Q: The target is a DUF3310 domain-containing protein: MSKRSDLWDAFARSVRDHINDYTVPQYGDYPDDLLEEFSAENCVRAIEKYVRRYGKNSRPGQAQLDMLKIAHYASEAYRKMGEENG

The starting nanobody, numbered sequentially, is: QVQLQESGGGLVQAGGSLRLSCAASGSSGRLIDADWDRQAPGKQRELVATIYSNDSIDYADSVKGRFTISRDNAKNTVYLQMNSLKPEDTAVYYCNADVTDEGKYLYDYWGQGTQVTVSS

The two are predicted to dock like this:
């Protein structure tokens, strides 16, 4: 196990915690949730939103939270692109 | 469950005005950032206007001077005032907003869209 992958594992836990604590309670859970209705393109457009607002937040900690959202949408886009291929 | 609801769309003559609204239903959270996007038939979705949590605002060049985004915190609503409408503004307009639930995390909400049709 590399130190780089240990850093990734810590981040991934934060993403997982955000999903369980906030996303699922608000949007439901796979396969009956709103995110399942999103296309890969919709997920990419959501990522563009968070990239665009970097540096324009007035709330402490918002930029880190946006990175968790980017990661979740990226994983979902990846999964949806994989379904298209096969 | 929380949903964003867009309203205010419709059919209007060129040169006319419409005011779109975006409000969260079923949530105690506050809308803090919001985007209005639009998608015309056969085109990619494009950003129209954004209001950020630090109150800065961005507009697409094609709507500057004609559209105004605003936020009413007391009503938990974001508006898009569209003036001097042109046929090329015809599209489905979508609201996307972040909501804080008095906690550490924000939620994305995406609306179902409202149709705006501008006749010549």
């Amino acid at each position: 196990m590399s130190k780089r992958s240990d850093l990734w594992d810590a981040f991934a836990r934060s993403v997982r915690d955000h999903i369980n604590d906030y996303t699922v309670p608000q949007y439901g859970d796979y396969p009956d949730d709103l995110l399942e209705e999103f296309s890969a393109e919709n997920c990419v457009r959501a990522i563009e939103k968070y990239v665009r607002r970097y540096g324009k937040n007035s709330r402490p900690g918002q930029a880190q939270l946006d990175m968790l959202k980017i990661a979740h949408y990226a994983s979902e886009a990846y999964r949806k692109m994989g379904e298209e291929n096969g | 469950q929380v949903q964003l609801q867009e309203s205010g769309g419709g059919l209007v003559q060129a040169g006319g005005s419409l005011r779109l609204s975006c409000a969260a239903s079923g949530s105690s959270g506050r809308l803090i950032d919001a985007d209005w996007d639009r998608q015309a038939p056969g085109k990619q979705r494009e950003l129209v206007a954004t209001i950020y949590s630090n109150d800065s605002i961005d507009y697409a060049d094609s709507v500057k001077g004609r559209f105004t985004i605003s936020r009413d915190n007391a009503k938990n609503t974001v508006y898009l005032q569209m003036n001097s409408l042109k046929p090329e503004d015809t599209a489905v307009y979508y609201c996307n907003a972040d909501v804080t639930d008095e906690g550490k995390y924000l939620y994305d909400y995406w609306g179902q869209g409202t149709q705006v049709t501008v006749s010549s």

Structures and effects on binding are a prediction model's presumably reasonable guesses, not measurements.

What do the binder swaps D33N, L106F and Y109D do together?

A: The variant underperforms the starting design in silico. Originally, D33 forms a salt bridge with target R53, L106 rests against target Q62, and Y109 hydrogen-bonds to target Q26. The variant has no reliable placement, and no single swap can be blamed.

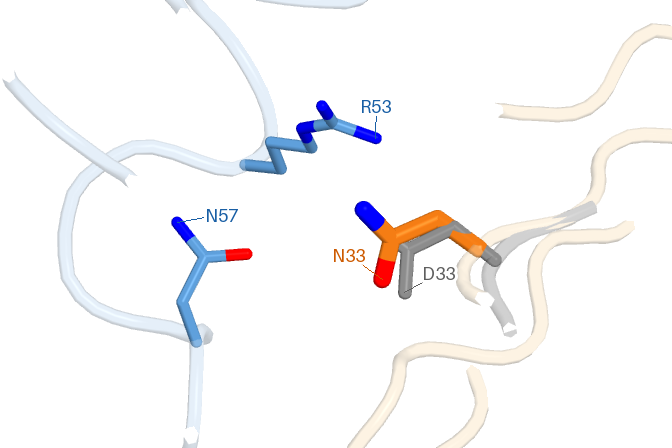
D33N near target R53 and N57, overlaid on the earlier pose, with old side chains gray, new ones orange and target residues blue. Throughout, dashed lines are the polar contacts of just the one model drawn; a bond that most other predictions lack is treated as absent in the text.

Q: What about D35E, N54Y and L106Y?

A: This trio also underperforms in silico. The swaps alter D35's salt bridge partner role with target R52 and the contacts of N54 and L106 with target K56 and Q62. The new arrangement is too uncertain to interpret.

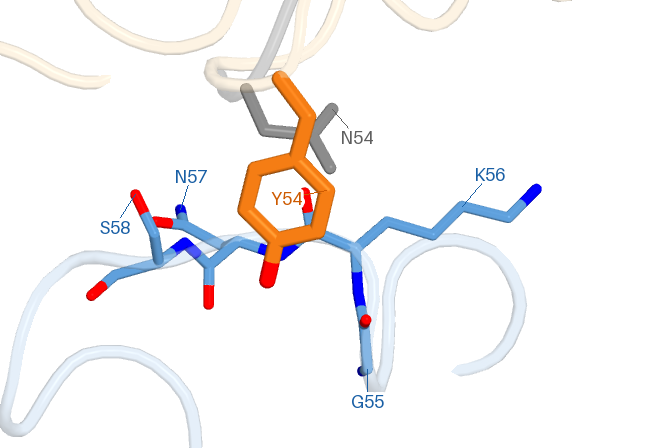
N54Y beside target G55, K56, N57 and S58.

Q: And Y107L, in CDR3?

A: It performs about the same in silico. Tyrosine lies against target Q26 and leucine against target Y27, while binder D108 loses a hydrogen bond to target Y73. The starting design remains the running best.

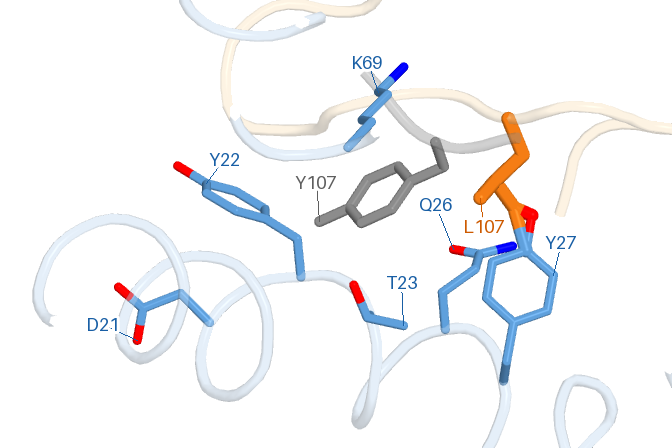
Y107L with target residues including Q26 and Y27.

Q: How does D35W, in CDR1, fare?

A: It comes out level in silico and is not kept. The salt bridge to target R52 gives way to a ring against target K49. Binder D98 loses both a salt bridge to target K69 and an unfavorable approach to target D66, so gains and losses may cancel.

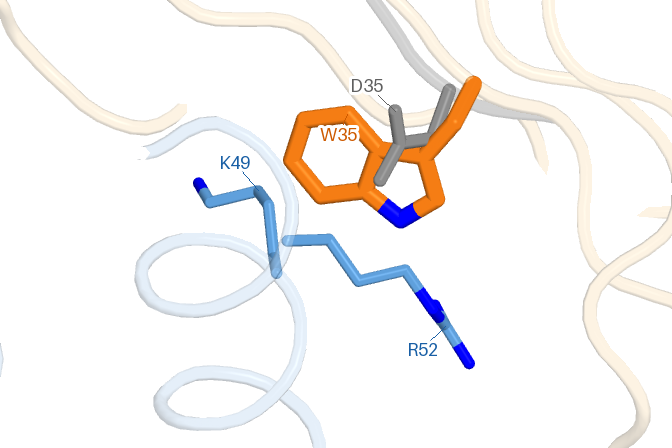
D35W with target K49 and R52.

Q: What happens with Y52V, in CDR2?

A: It underperforms in silico. The tyrosine hydrogen-bonds to target R52 and lies along target R53 and K56. The valine variant cannot be placed reliably, perhaps because a short side chain cannot span these long, basic ones.

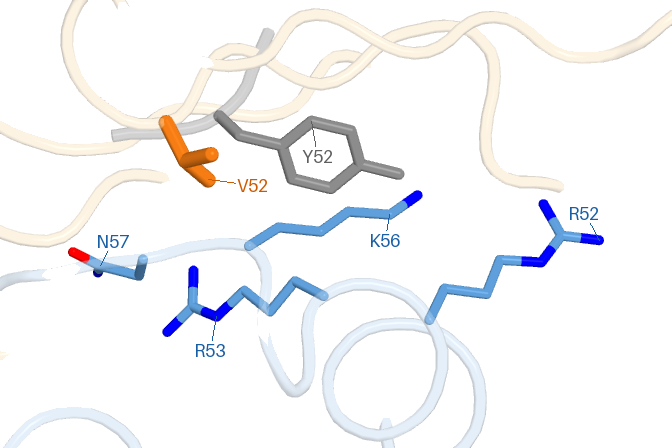
Y52V with target R52, R53, K56 and N57.

Q: And T100S with Y105G?

A: The pair makes little difference in silico and is left behind. Either residue at 100 only grazes target R59. Glycine gives up Y105's contacts with target H18 and Y22 and just brushes target L65, suggesting the ring is dispensable.

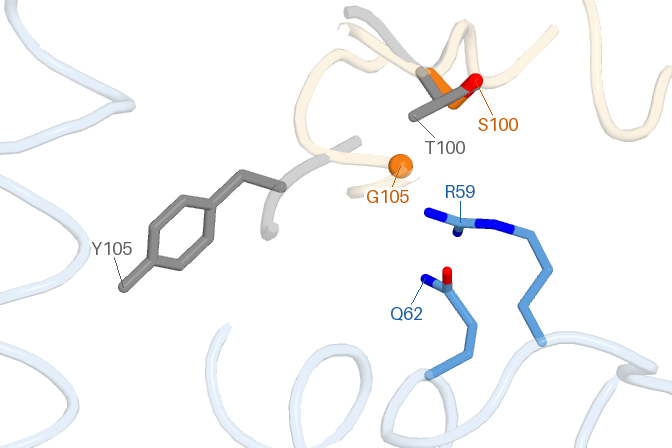
Y105G and T100S near target R59 and Q62.

Q: What about S53D with D108L?

A: This variant outperforms in silico and becomes the running best. D53 keeps hydrogen bonding to target S58 and adds a salt bridge to target R59. L108 trades aspartate's salt bridges with target K49 and K69 for nonpolar contact with target A46 and K49. The pose shifts, with binder D33 reaching target K49 and binder D98 bonding to target Y50. Either swap, or both, could be responsible.

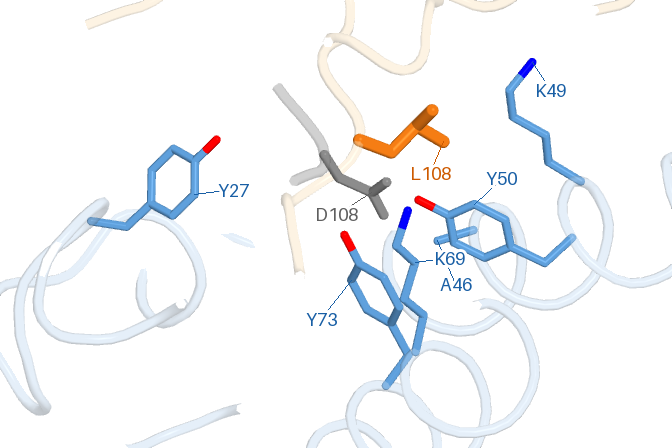
D108L with target residues including A46, K49 and K69.

Q: From there, what do D53G, A97V and Y107R do?

A: They underperform in silico, leaving the pose uncertain. Glycine cannot bridge to target R59, valine adds bulk near target K49, and arginine brings charge where Y107 now nestles among target Y27, L34, L35 and Y73. Any of these might contribute.

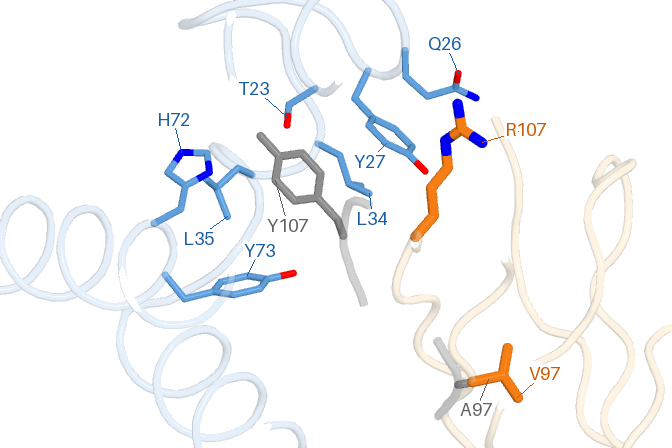
Y107R and A97V on the earlier pose, with target residues including Y27, L34 and Y73.

Q: And Y105S?

A: It ties with the running best in silico and is not adopted. Ring contacts with target H18, L68 and K69 become hydrogen bonds to that lysine, and binder I32 meets target R59. Again the ring seems optional.

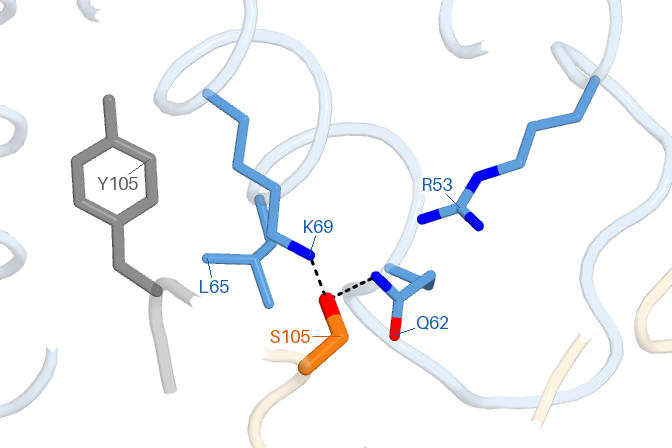
Y105S with target R53, Q62, L65 and K69.

Q: How does D53Y compare?

A: It underperforms in silico. Tyrosine leans on target R59 but loses the salt bridge and the hydrogen bonds to target S58, while binder N54 lets go of target K56. A small, acidic side chain appears to suit this loop better.

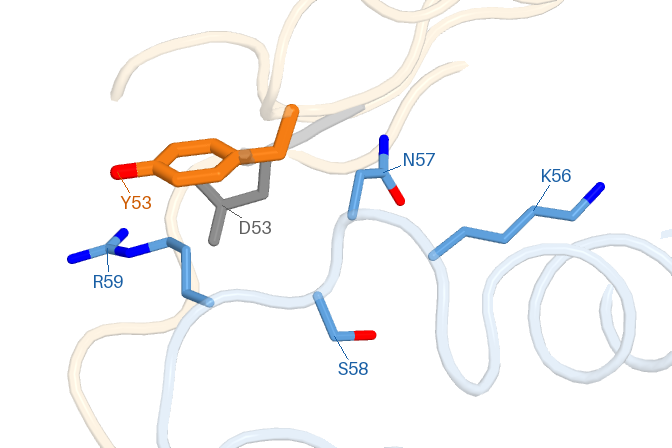
D53Y with target K56, N57, S58 and R59.

Q: And Y52R together with D53Y?

A: The pair underperforms by a wide margin in silico, with no dependable pose. Besides removing D53's salt bridge, it puts a positive charge where Y52 lies against target R53 and K56. Repulsion plausibly adds to the cost of D53Y.

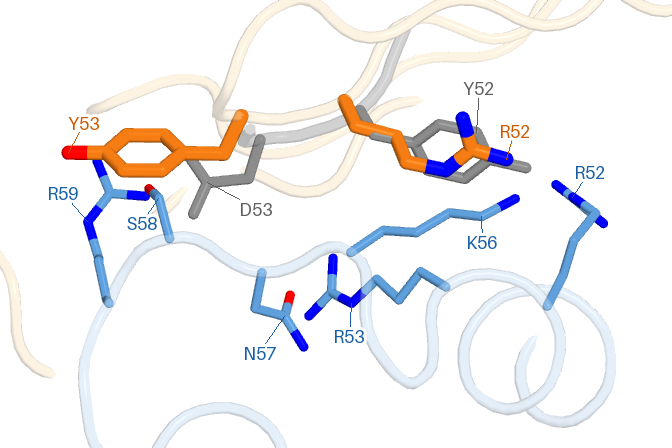
D53Y and Y52R on the earlier pose, with target residues including R53, K56 and R59.

Q: What does D35Y do?

A: In silico, it underperforms. D35 now bridges to both target K49 and R52, and the tyrosine variant has no clear placement. Tryptophan was tolerated when D35 had only one partner, so the charge may matter more in the shifted pose.

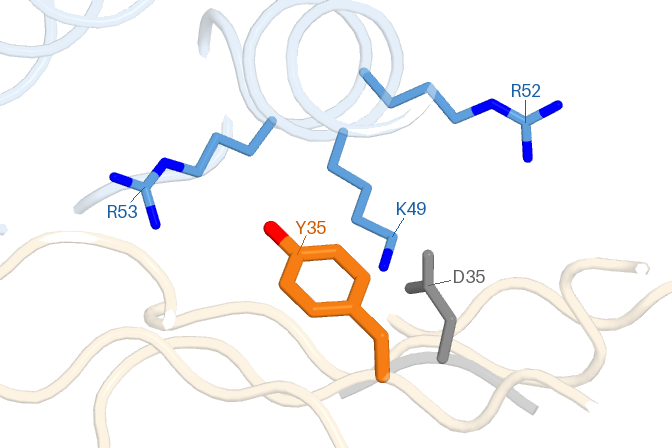
D35Y with target K49, R52 and R53.

Q: And N54Y alone?

A: It underperforms in silico as well. N54 sits against target K56, and their backbones share a hydrogen bond. The variant's pose is unresolved, but a bulky ring may fit this close approach poorly.

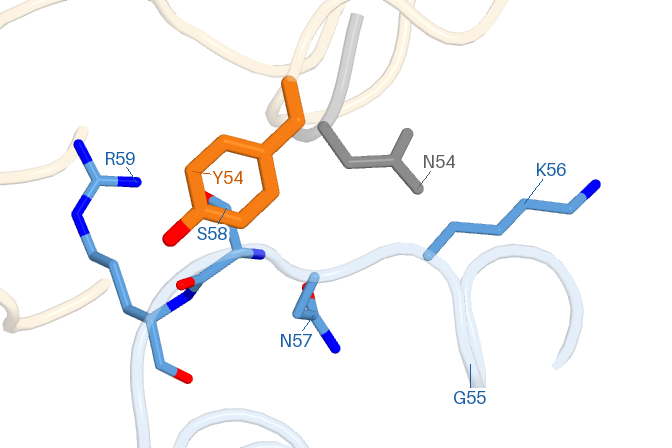
N54Y on the earlier pose, beside the target loop from G55 to R59.

Q: What about D101P, K104G and L106E, all in CDR3?

A: Together they outperform in silico, giving a new running best. Position 106 leaves target Q26 and Y27, and its glutamate forms salt bridges with target R53, R59 and K69 and a hydrogen bond to target Q62, despite lying near acidic target D66. P101, replacing a residue with no steady contact, skims target Q26, as does G104, which gives up lysine's contact with target Y22. The charge pairing is an appealing explanation, but the other swaps may help by reshaping the loop.

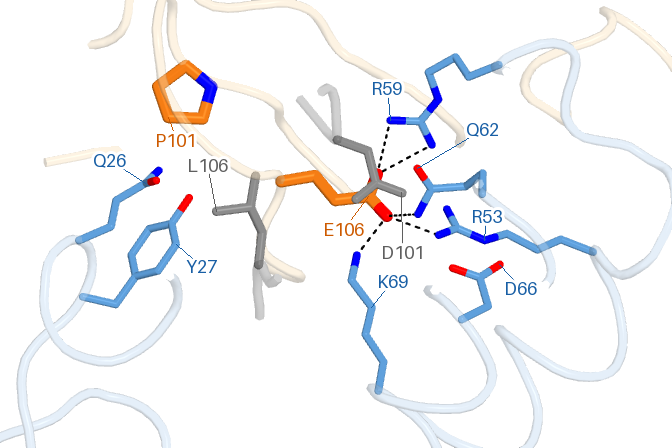
L106E and D101P with target residues including Q26, R53, R59 and K69.

Q: How does Y107L fare on this background?

A: Here it outperforms in silico and is kept. Tyrosine touches target Y27 and L34, whereas leucine touches target Q26 and Y27. The backbones of binder E106 and L108 gain hydrogen bonds to target K69 and Y27, respectively. The same swap was neutral earlier, so its value seems to depend on the surrounding loop.

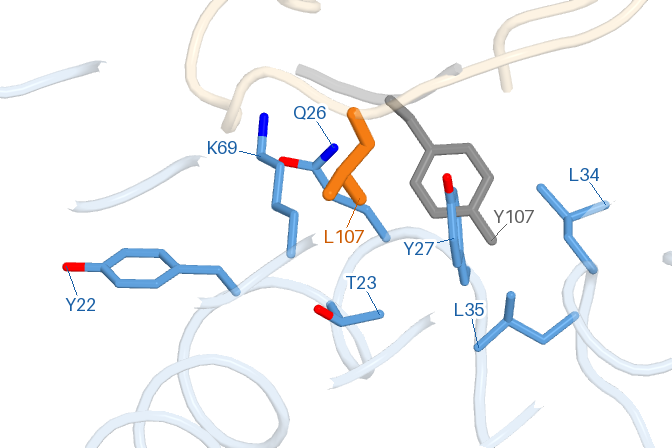
Y107L with target residues including Q26, Y27, L34 and K69.

Q: And Y109P?

A: It underperforms badly in silico. Tyrosine covers target Y27 and L34, but proline reaches only the leucine. The pose shifts and binder D98 loses its hold on target Y50. Both the missing ring and proline's constrained backbone could matter.

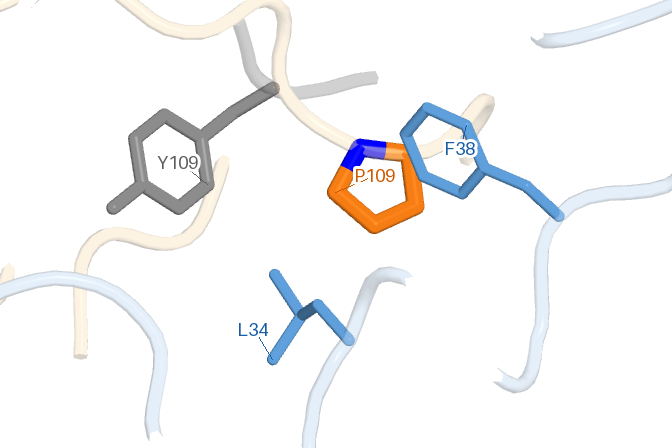
Y109P with target L34 and F38.

Q: What do R30S, D98H and Y105G do?

A: The variant heavily underperforms in silico and adopts a different pose. Histidine at 98 touches target Y27 and Y73 and still bonds to target Y50, but loses the salt bridges to target K49, R53 and K69. Neither residue at 30 makes steady contact, and G105 replaces ring contacts with a backbone bond to target Y27. The lost charge is the likeliest cause, though it is not isolated.

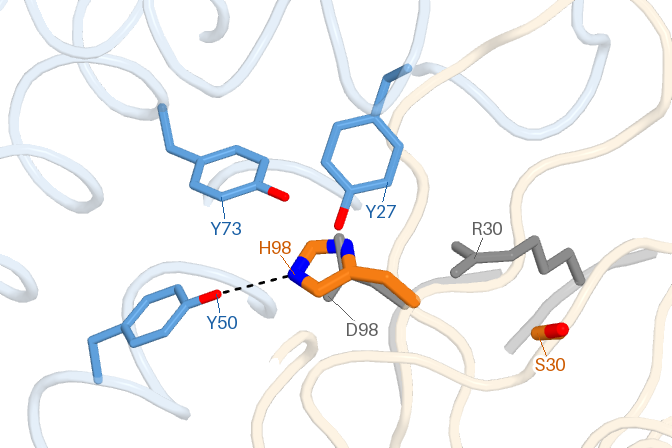
D98H and R30S with target Y27, Y50 and Y73.

Q: And Y105G by itself?

A: It outperforms in silico and is carried forward. Glycine sheds the contacts with target H18, Y22 and K69 but keeps the backbone hydrogen bond to target Q26. Binder E106 now presses against target Q62, and binder L107 against target T23. Removing the ring may let these neighbors settle, though shrinking it brought no gain in earlier versions of the loop.

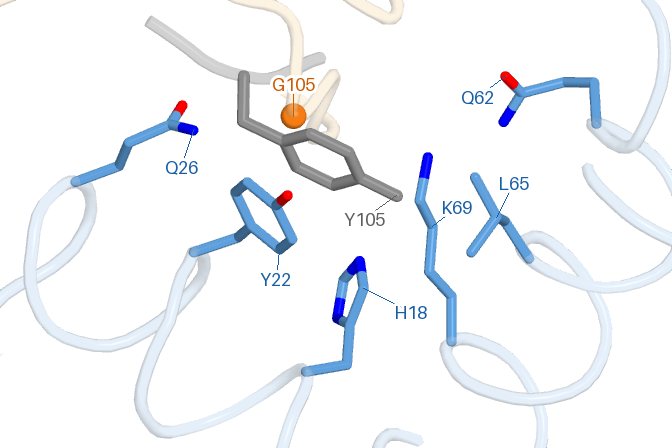
Y105G with target residues including H18, Y22, Q26 and Q62.

Q: What about T100E?

A: The swap outperforms the running best in silico and is retained. Threonine has no steady contact, while glutamate forms a salt bridge with target R59, probably helped by its greater reach and complementary charge.

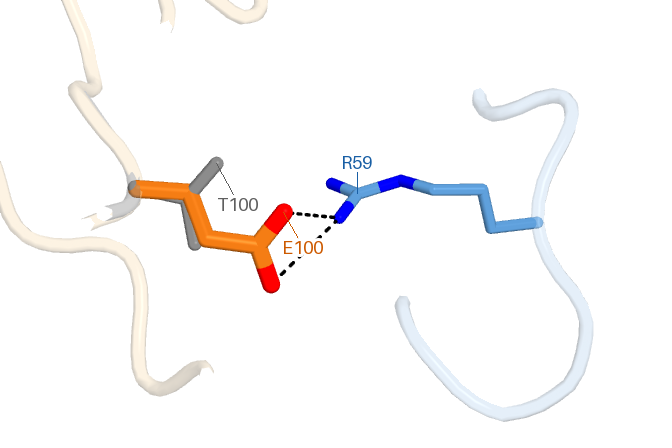
T100E with target R59.

Q: Which design is best overall?

A: The one carrying S53D, T100E, D101P, K104G, Y105G, L106E, Y107L and D108L. It far outperforms the start in silico and has a confidently predicted interface, though real binding is unknown.

Its sequence is: QVQLQESGGGLVQAGGSLRLSCAASGSSGRLIDADWDRQAPGKQRELVATIYDNDSIDYADSVKGRFTISRDNAKNTVYLQMNSLKPEDTAVYYCNADVEPEGGGELLYWGQGTQVTVSS

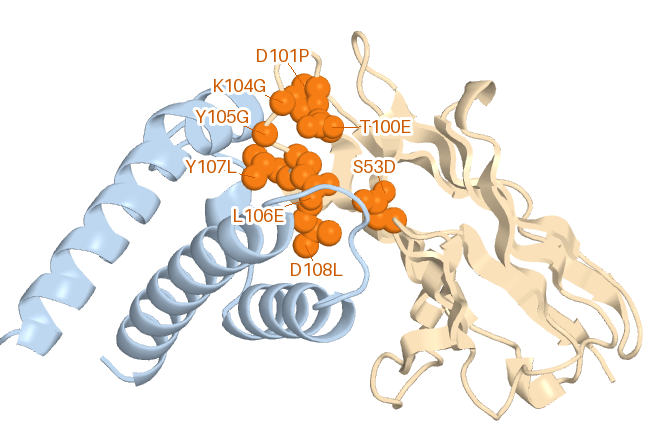
The final complex, with the target pale blue, the binder pale orange and changed side chains as orange spheres.

Q: What does this target want from a binder?

A: The predictions favor acidic side chains facing its basic residues. Binder D33, D35, D98 and E106 share target K49, R52, R53 and K69, while binder D53, E100 and E106 surround target R59 and binder D58 pairs with target K56. In CDR2, they favor an aromatic residue at 52 and compact polar ones at 53 and 54.

Acid is not needed everywhere. Along CDR3, the favored design has glycine at 105, leucines at 107 and 108 against target Y27 and A46, respectively, and tyrosine at 109 over target Y27 and L34. Framework W110 meets target F38.

The predictions argue against valine at 52, tyrosine at 53 or 54, tyrosine at 35 in the shifted pose, and proline at 109. On evidence from combined swaps only, they also discourage arginine at 52 or 107 and removing the charge at 98.